# Substitutions in an antibody Fv against a peptidase propeptide domain-containing protein

The target is a peptidase propeptide domain-containing protein from Pseudomonadota.

Target sequence, possibly a single domain of the protein: MIDNDTALEIARKRAEENGWPFGEPVWIEYRPGWLGRSGRFEIETSAGMLGSKSLFEIDAATGQILSAAYIPR

Starting Fv, with heavy (H:) and light (L:) chains each numbered sequentially: VH: EVQLVESGGGLVQPGGSLRLSCAASGFTYSNFELHWVRQSPGKGLEWVARIITLLGMTRYADSVKGRFTISADTSKNTAYLQMNSLRAEDTAIYYCSRVDLFAKNPGEYWGQGTLVTVSS VL: DIQMTQSPILLSASVGDRVTITCRASQDIGDFLAWYQQRTNGSPRLLIYSASTLDSGVPSRFSGSRSGTDFTLTISSLQPEDEADYYCQQDYGFPLTFGAGTKVEIK

All structures and binding effects described here come from prediction, not measurement.

## H:L55F

The first mutant changes H:L55 in CDR-H2, which rests against the target's own L55. With phenylalanine here, the Fv is predicted to be a better binder than the starting design.

The ring keeps that contact and also reaches target E57, S67, A68 and A69. It probably helps by burying more of these strands, where small side chains leave room. This mutant becomes the incumbent, the design on which further substitutions are made.

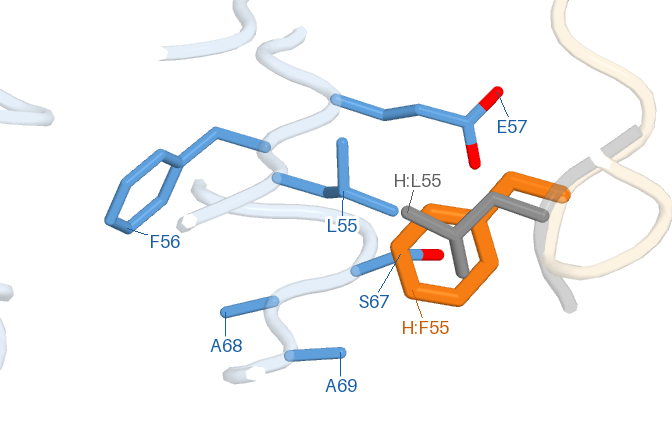
H:L55F beside target L55, E57 and S67 to A69, with the old side chain gray, the new one orange and target residues blue. In every panel, a dashed line is a polar contact in that particular model; the description keeps to bonds found in a majority of the models.

## H:M57F

In the same loop, H:M57 lies against target E42 and L55. The phenylalanine mutant is modelled to bind more strongly than the incumbent.

H:F57 retains both partners and takes over the contact with target E57 from H:F55. A flat, rigid ring may cover the leucine and the glutamates' carbon stems better than flexible methionine does. Both phenylalanines are carried forward.

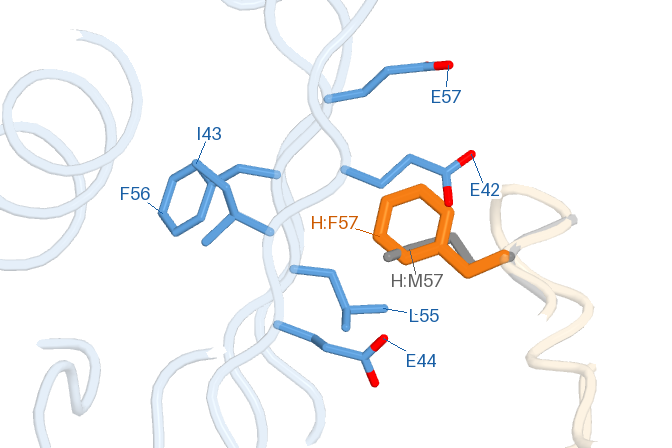
H:M57F with target E42 to E44 and L55 to E57.

## L:L96F

L:L96 in CDR-L3 touches target A47. In the prediction, L:L96F behaves as a binder equivalent to the incumbent.

The ring still meets only A47. Elsewhere, H:V99 gains target L50, while L:Y92 loses its backbone hydrogen bond to target W27. The extra bulk seems to trade contacts without net benefit, and leucine stays.

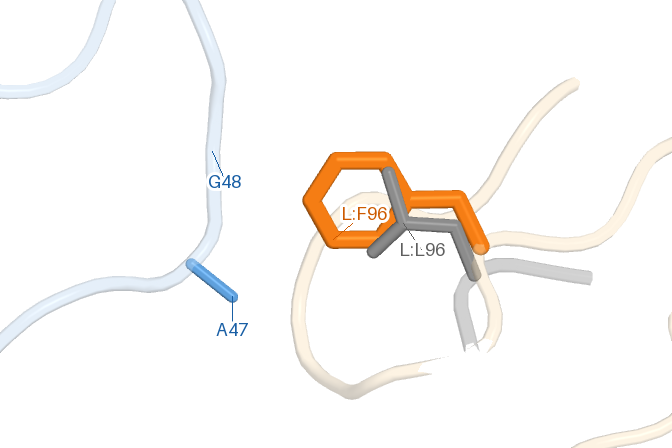
L:L96F next to target A47 and G48.

## H:E33W

In the incumbent, H:E33 of CDR-H1 contacts target M49 and forms a salt bridge with target K53. Following H:E33W, predicted affinity decreases.

Tryptophan lies against target G48 and M49 but cannot pair with the lysine's charge. The added packing apparently fails to repay the lost salt bridge, so glutamate is retained.

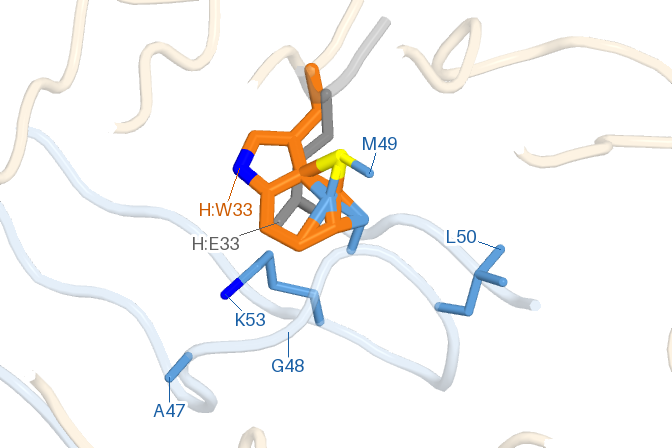
H:E33W with target A47 to L50 and K53.

## L:Y49F

The framework residue L:Y49 leans on target L50. As a result of L:Y49F, computed affinity is neither gained nor lost.

Phenylalanine makes the same contact, suggesting that the ring does the work and the hydroxyl adds little. The incumbent keeps its tyrosine.

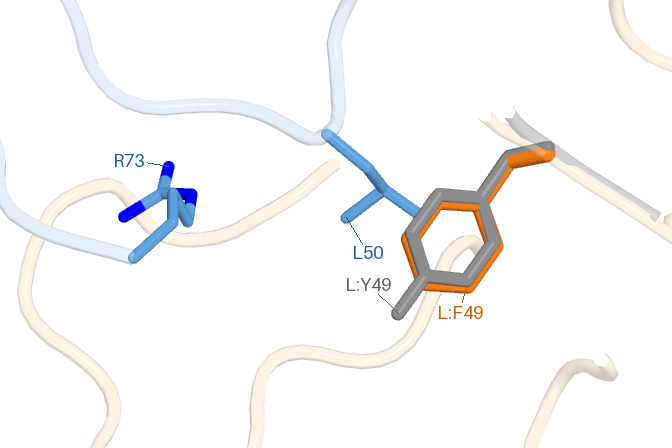
L:Y49F with target L50 and R73.

## H:F102L + L:Y49K + L:L96Y

H:F102 in CDR-H3 covers target I71 and P72, while L:Y49 meets target L50 and L:L96 meets target A47. The triple mutant is expected to be a poorer binder than the incumbent.

H:L102 has no stable contact, and L:K49 only grazes L50. L:Y96 reaches target M49, but H:E33 and H:V99 lose it. Thinner hydrophobic packing is a plausible cause, though no single substitution can be blamed. None is kept.

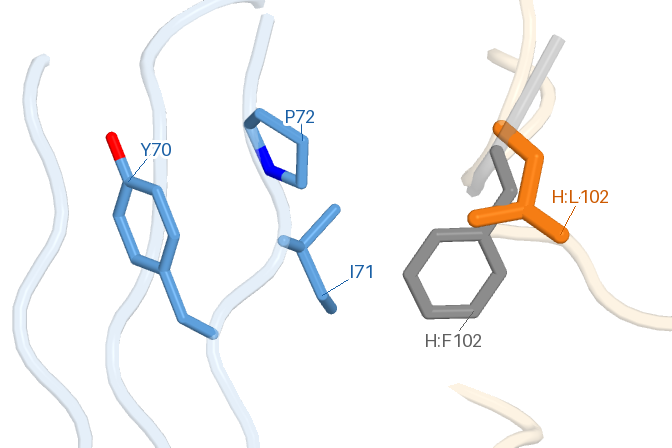
H:F102L beside target Y70, I71 and P72.

## L:D91L

L:D91 in CDR-L3 sits against target G48, and their backbones share a hydrogen bond. The leucine mutant is predicted to bind about as strongly as the incumbent.

Leucine still touches G48 but loses the bond, while H:T58 gains a hydrogen bond to target R31. The aspartate's charge appears dispensable, but the substitution is not adopted.

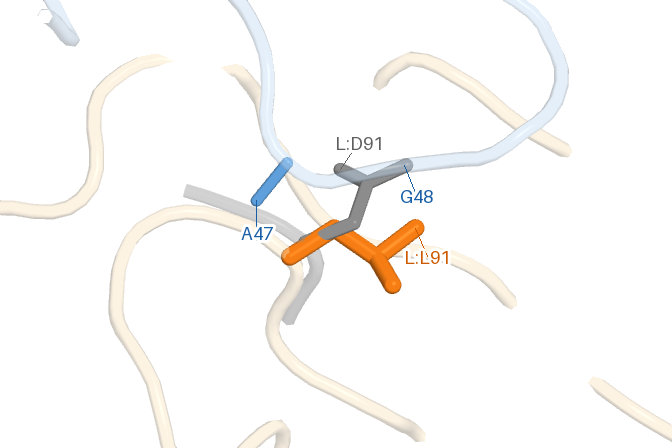
L:D91L next to target A47 and G48.

## H:F57V

H:F57 spans target E42, L55 and E57. In the model, H:F57V behaves as a severely compromised binder.

Valine merely brushes target E42 and E44. Its short, branched side chain probably cannot stretch across to the strand bearing L55 and E57. Phenylalanine stays.

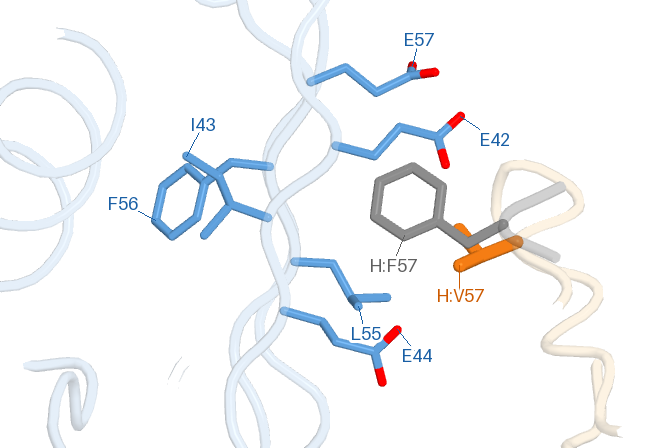
H:F57V with target E42 to E44 and L55 to E57.

## H:F57S + H:F102Y + L:F94W

Three rings change: H:F57 on target E42, L55 and E57, H:F102 on target I71 and P72, and L:F94 of CDR-L3 on target W27, E44 and A47. Predicted affinity falls sharply relative to the incumbent.

The Fv shifts on the target. H:S57 only skims W27 and E42, H:Y102 moves to target A69, and L:W94 moves to target G48. H:E33 and H:H35 also let go of target M49. Losing the ring at H:57 would fit the valine result, but the three effects cannot be separated. The mutant is dropped.

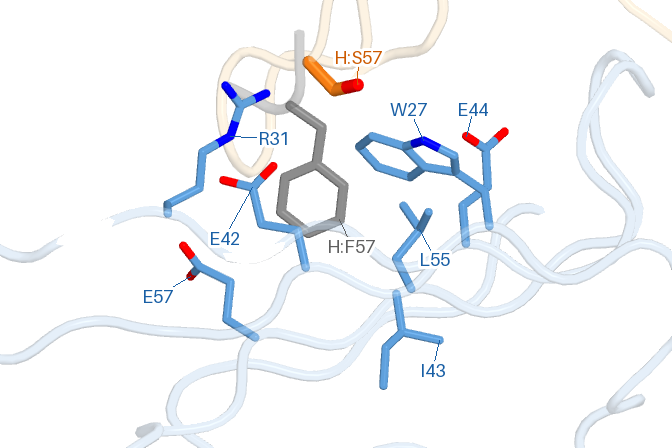
H:F57S among target W27, R31, E42 to E44, L55 and E57.

## H:E33M + H:R50Y + H:I52Q

H:E33 touches target M49 and pairs with target K53. In CDR-H2, H:R50 pairs with target E44 while lying near the like-charged K53, and H:I52 contacts target K53 and L55. As a result of these substitutions, much of the predicted affinity is lost.

The model finds no reliable placement for this Fv, so its contacts cannot be read. Removing two salt bridges and a hydrophobic contact at once may explain the loss. The incumbent stands.

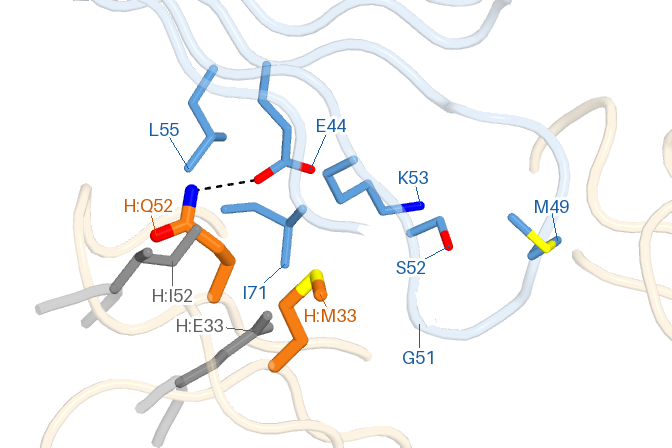
H:E33M and H:I52Q with target E44, M49, K53, L55 and I71.

## H:F55Q + H:F57R + L:D91L

H:F55 covers target L55 and S67 to A69, H:F57 covers target E42, L55 and E57, and L:D91 bonds to target G48. This mutant is predicted to be a far poorer binder than the incumbent.

H:Q55 keeps only target L55, and L:L91 makes just glancing contacts. H:R57 loses E57 but hydrogen-bonds to the backbone of target I43 and F56, while H:R59 loses its salt bridge to target E44. Since L:D91L alone is neutral, the loss of the two rings is the likelier cause. Nothing is carried forward.

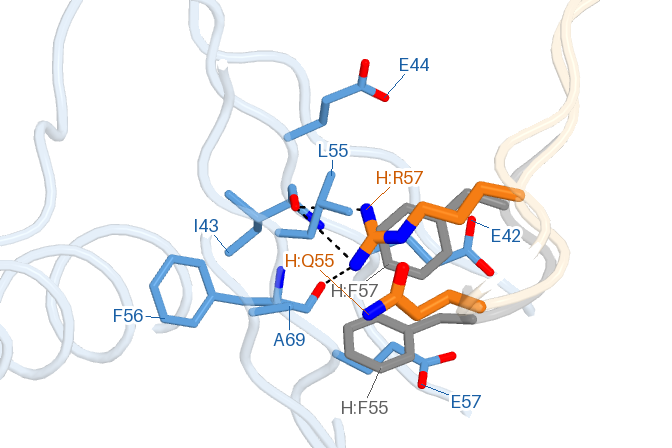
H:F57R and H:F55Q with target E42 to E44, L55 to E57 and A69.

## L:F94V

L:F94 lies among target W27, E44 and A47. With valine here, the Fv is computed to bind about as strongly as the incumbent.

Valine holds only W27, but H:R59 also settles against that tryptophan, H:V99 gains target L50, and H:T58 adds a hydrogen bond to target R31. These adjustments may offset the smaller side chain. The incumbent is unchanged.

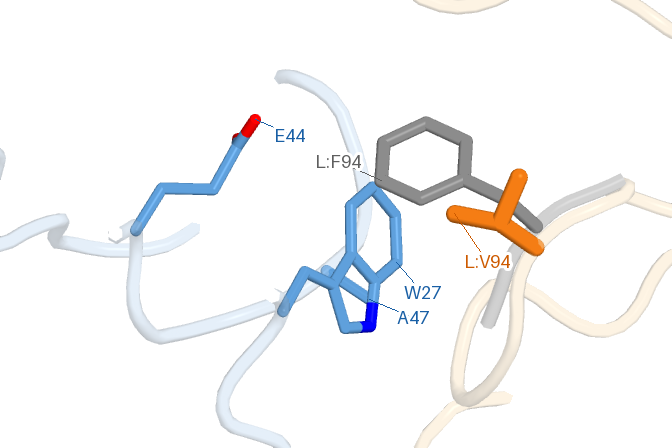
L:F94V with target W27, E44 and A47.

## H:F102Y

H:F102, which rests on target I71 and P72, now changes alone. The tyrosine mutant is modelled as a binder equivalent to the incumbent.

Tyrosine preserves both contacts and adds a hydrogen bond to the backbone of target Y70. That bond may do little more than replace bonds to water. Phenylalanine remains.

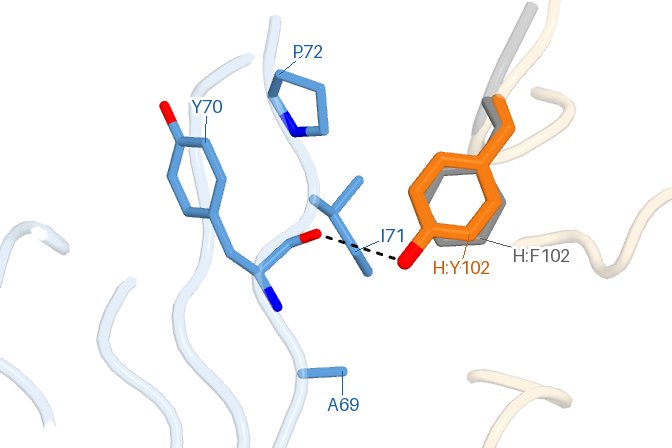
H:F102Y alongside target A69 to P72.

## H:F55N + H:T58Q + L:G93P

H:F55 lies over target L55 and S67 to A69, the H:T58 backbone bonds to target R31, and L:G93 in CDR-L3 scarcely reaches target W27 and A47. With all three replaced, computed affinity decreases steeply.

H:N55 is left with a faint contact to target L55, whereas H:Q58 keeps the backbone bond. L:P93 has no lasting partner, and its neighbor L:Y92 loses its bond to W27. Lost aromatic packing and a proline-constrained loop could both contribute. The mutant is set aside.

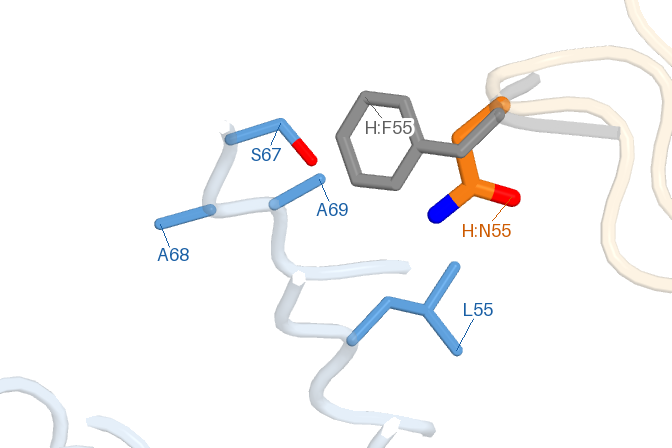
H:F55N with target L55 and S67 to A69.

## H:F57L

Leucine replaces the H:F57 ring that bridges target E42, L55 and E57. As a result, a large share of the modelled affinity is lost.

H:L57 retains only E42, although H:F55 picks up target E57. Together with the valine result, this suggests that hydrophobicity is not enough, and that the position needs reach and a fitting shape. H:F57 is kept.

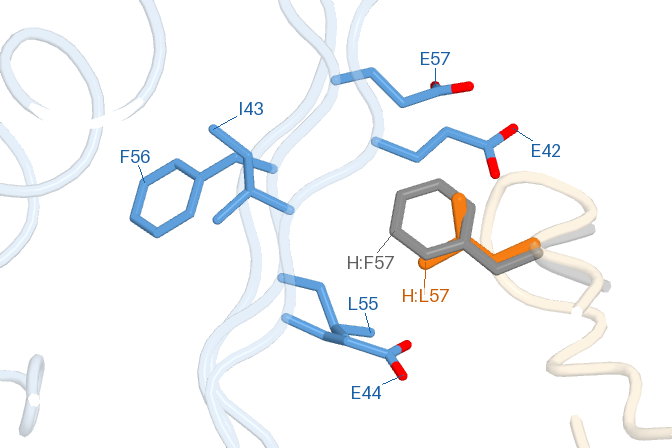
H:F57L with target E42 to E44 and L55 to E57.

## H:R50K

H:R50 forms a salt bridge with target E44, close to the positive charge of target K53. With lysine, the Fv is expected to be on par with the incumbent.

H:K50 keeps the bridge, remains near K53 and adds a hydrogen bond to the backbone of target A47. Meanwhile, H:I52 loses K53 and L:F94 loses E44. Either cation seems to serve, and arginine stays.

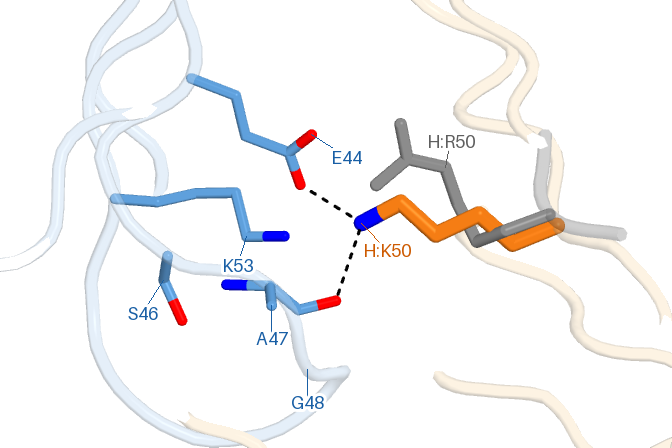
H:R50K with target E44, S46 to G48 and K53.

## H:F55T + H:R59N + L:Y92D

H:F55 contacts target L55 and S67 to A69, and H:R59 in CDR-H2 forms salt bridges with target E29 and E44. L:Y92 rests on target P25 and bonds through its backbone to target W27. This mutant is predicted to bind far more weakly than the incumbent.

No dependable binding arrangement emerges. Plausibly, losing two rings and a cation, while adding an acid against a glutamate-rich surface, leaves too little to hold the Fv in place. All three substitutions are discarded.

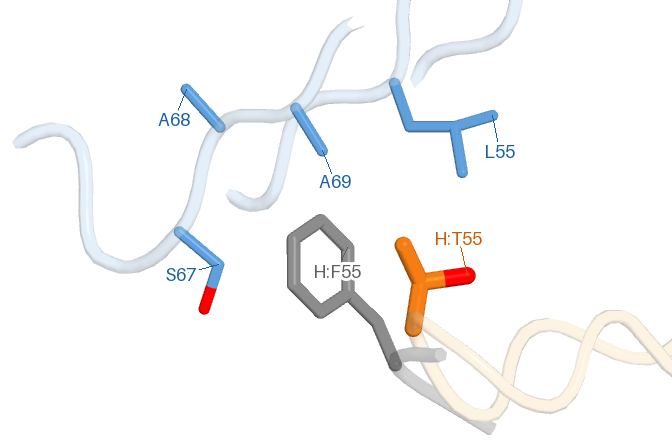
H:F55T, laid onto the incumbent's pose, with target L55 and S67 to A69.

## H:G107R + L:F32N + L:D91T

H:G107 in CDR-H3 has no consistent target contact, L:F32 in CDR-L1 touches target P25, and L:D91 packs against and bonds to target G48. In the prediction, this mutant behaves as an improved binder.

H:R107 still finds no steady partner, L:N32 only brushes P25, and L:T91 keeps both interactions with G48. These contacts do not explain the gain. A more positive net charge might suit the target's acidic surface, but no substitution can be credited individually. All three join the incumbent.

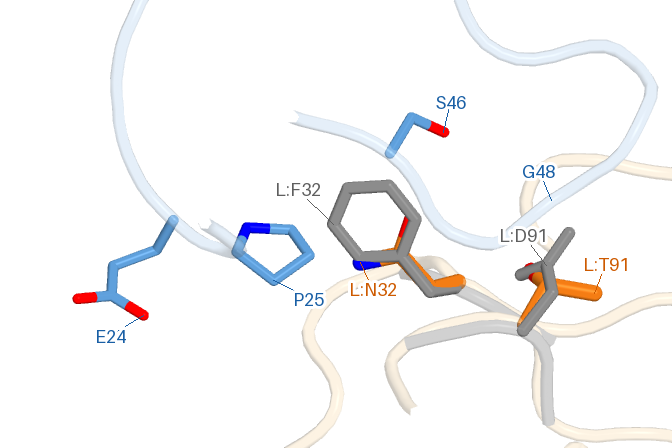
L:D91T and L:F32N with target E24, P25, S46 and G48.

## H:L55F + H:M57F + H:G107R + L:F32N + L:D91T

The best design overall carries these five substitutions. It is predicted to bind far better than the starting Fv, and its interface is modelled with confidence.

Final sequence: VH: EVQLVESGGGLVQPGGSLRLSCAASGFTYSNFELHWVRQSPGKGLEWVARIITLFGFTRYADSVKGRFTISADTSKNTAYLQMNSLRAEDTAIYYCSRVDLFAKNPREYWGQGTLVTVSS VL: DIQMTQSPILLSASVGDRVTITCRASQDIGDNLAWYQQRTNGSPRLLIYSASTLDSGVPSRFSGSRSGTDFTLTISSLQPEDEADYYCQQTYGFPLTFGAGTKVEIK

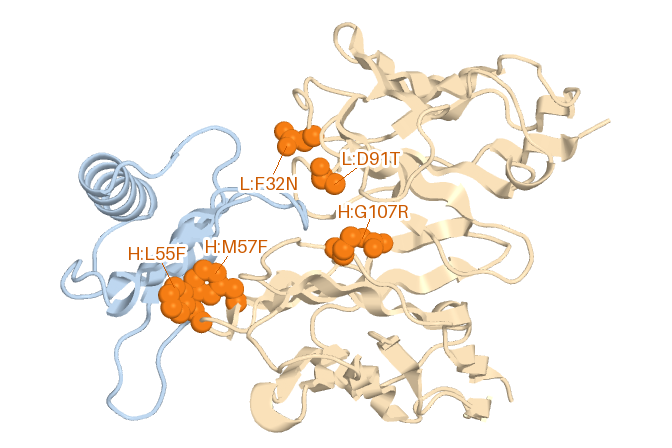
The final complex, with the target pale blue, the binder pale orange and side chains that differ from the start as orange spheres.

## What this target wants from a binder

Above all, the predictions favor phenylalanines at H:55 and H:57, covering the target's strands around E42, L55, E57 and S67 to A69. Around them, they favor complementary charges: H:E33 for target K53, and arginine or lysine at H:50 for target E44. H:R59 pairs with target E29 and E44, though it is never tested alone.

Hydrophobic contacts complete the modelled interface, with H:V99 on target M49 and H:L101 on target I71. Phenylalanine and tyrosine serve equally at H:102, on target I71 and P72, and at L:49, on target L50. Positions L:91, L:94 and L:96 tolerate some change, and H:R107, L:N32 and L:T91 are favored as a set.

The predictions argue against valine or leucine at H:57, tryptophan at H:33, and combinations that make the CDR-H2 rings polar or strip away salt bridges. An extra hydrogen bond alone does not ensure higher predicted affinity.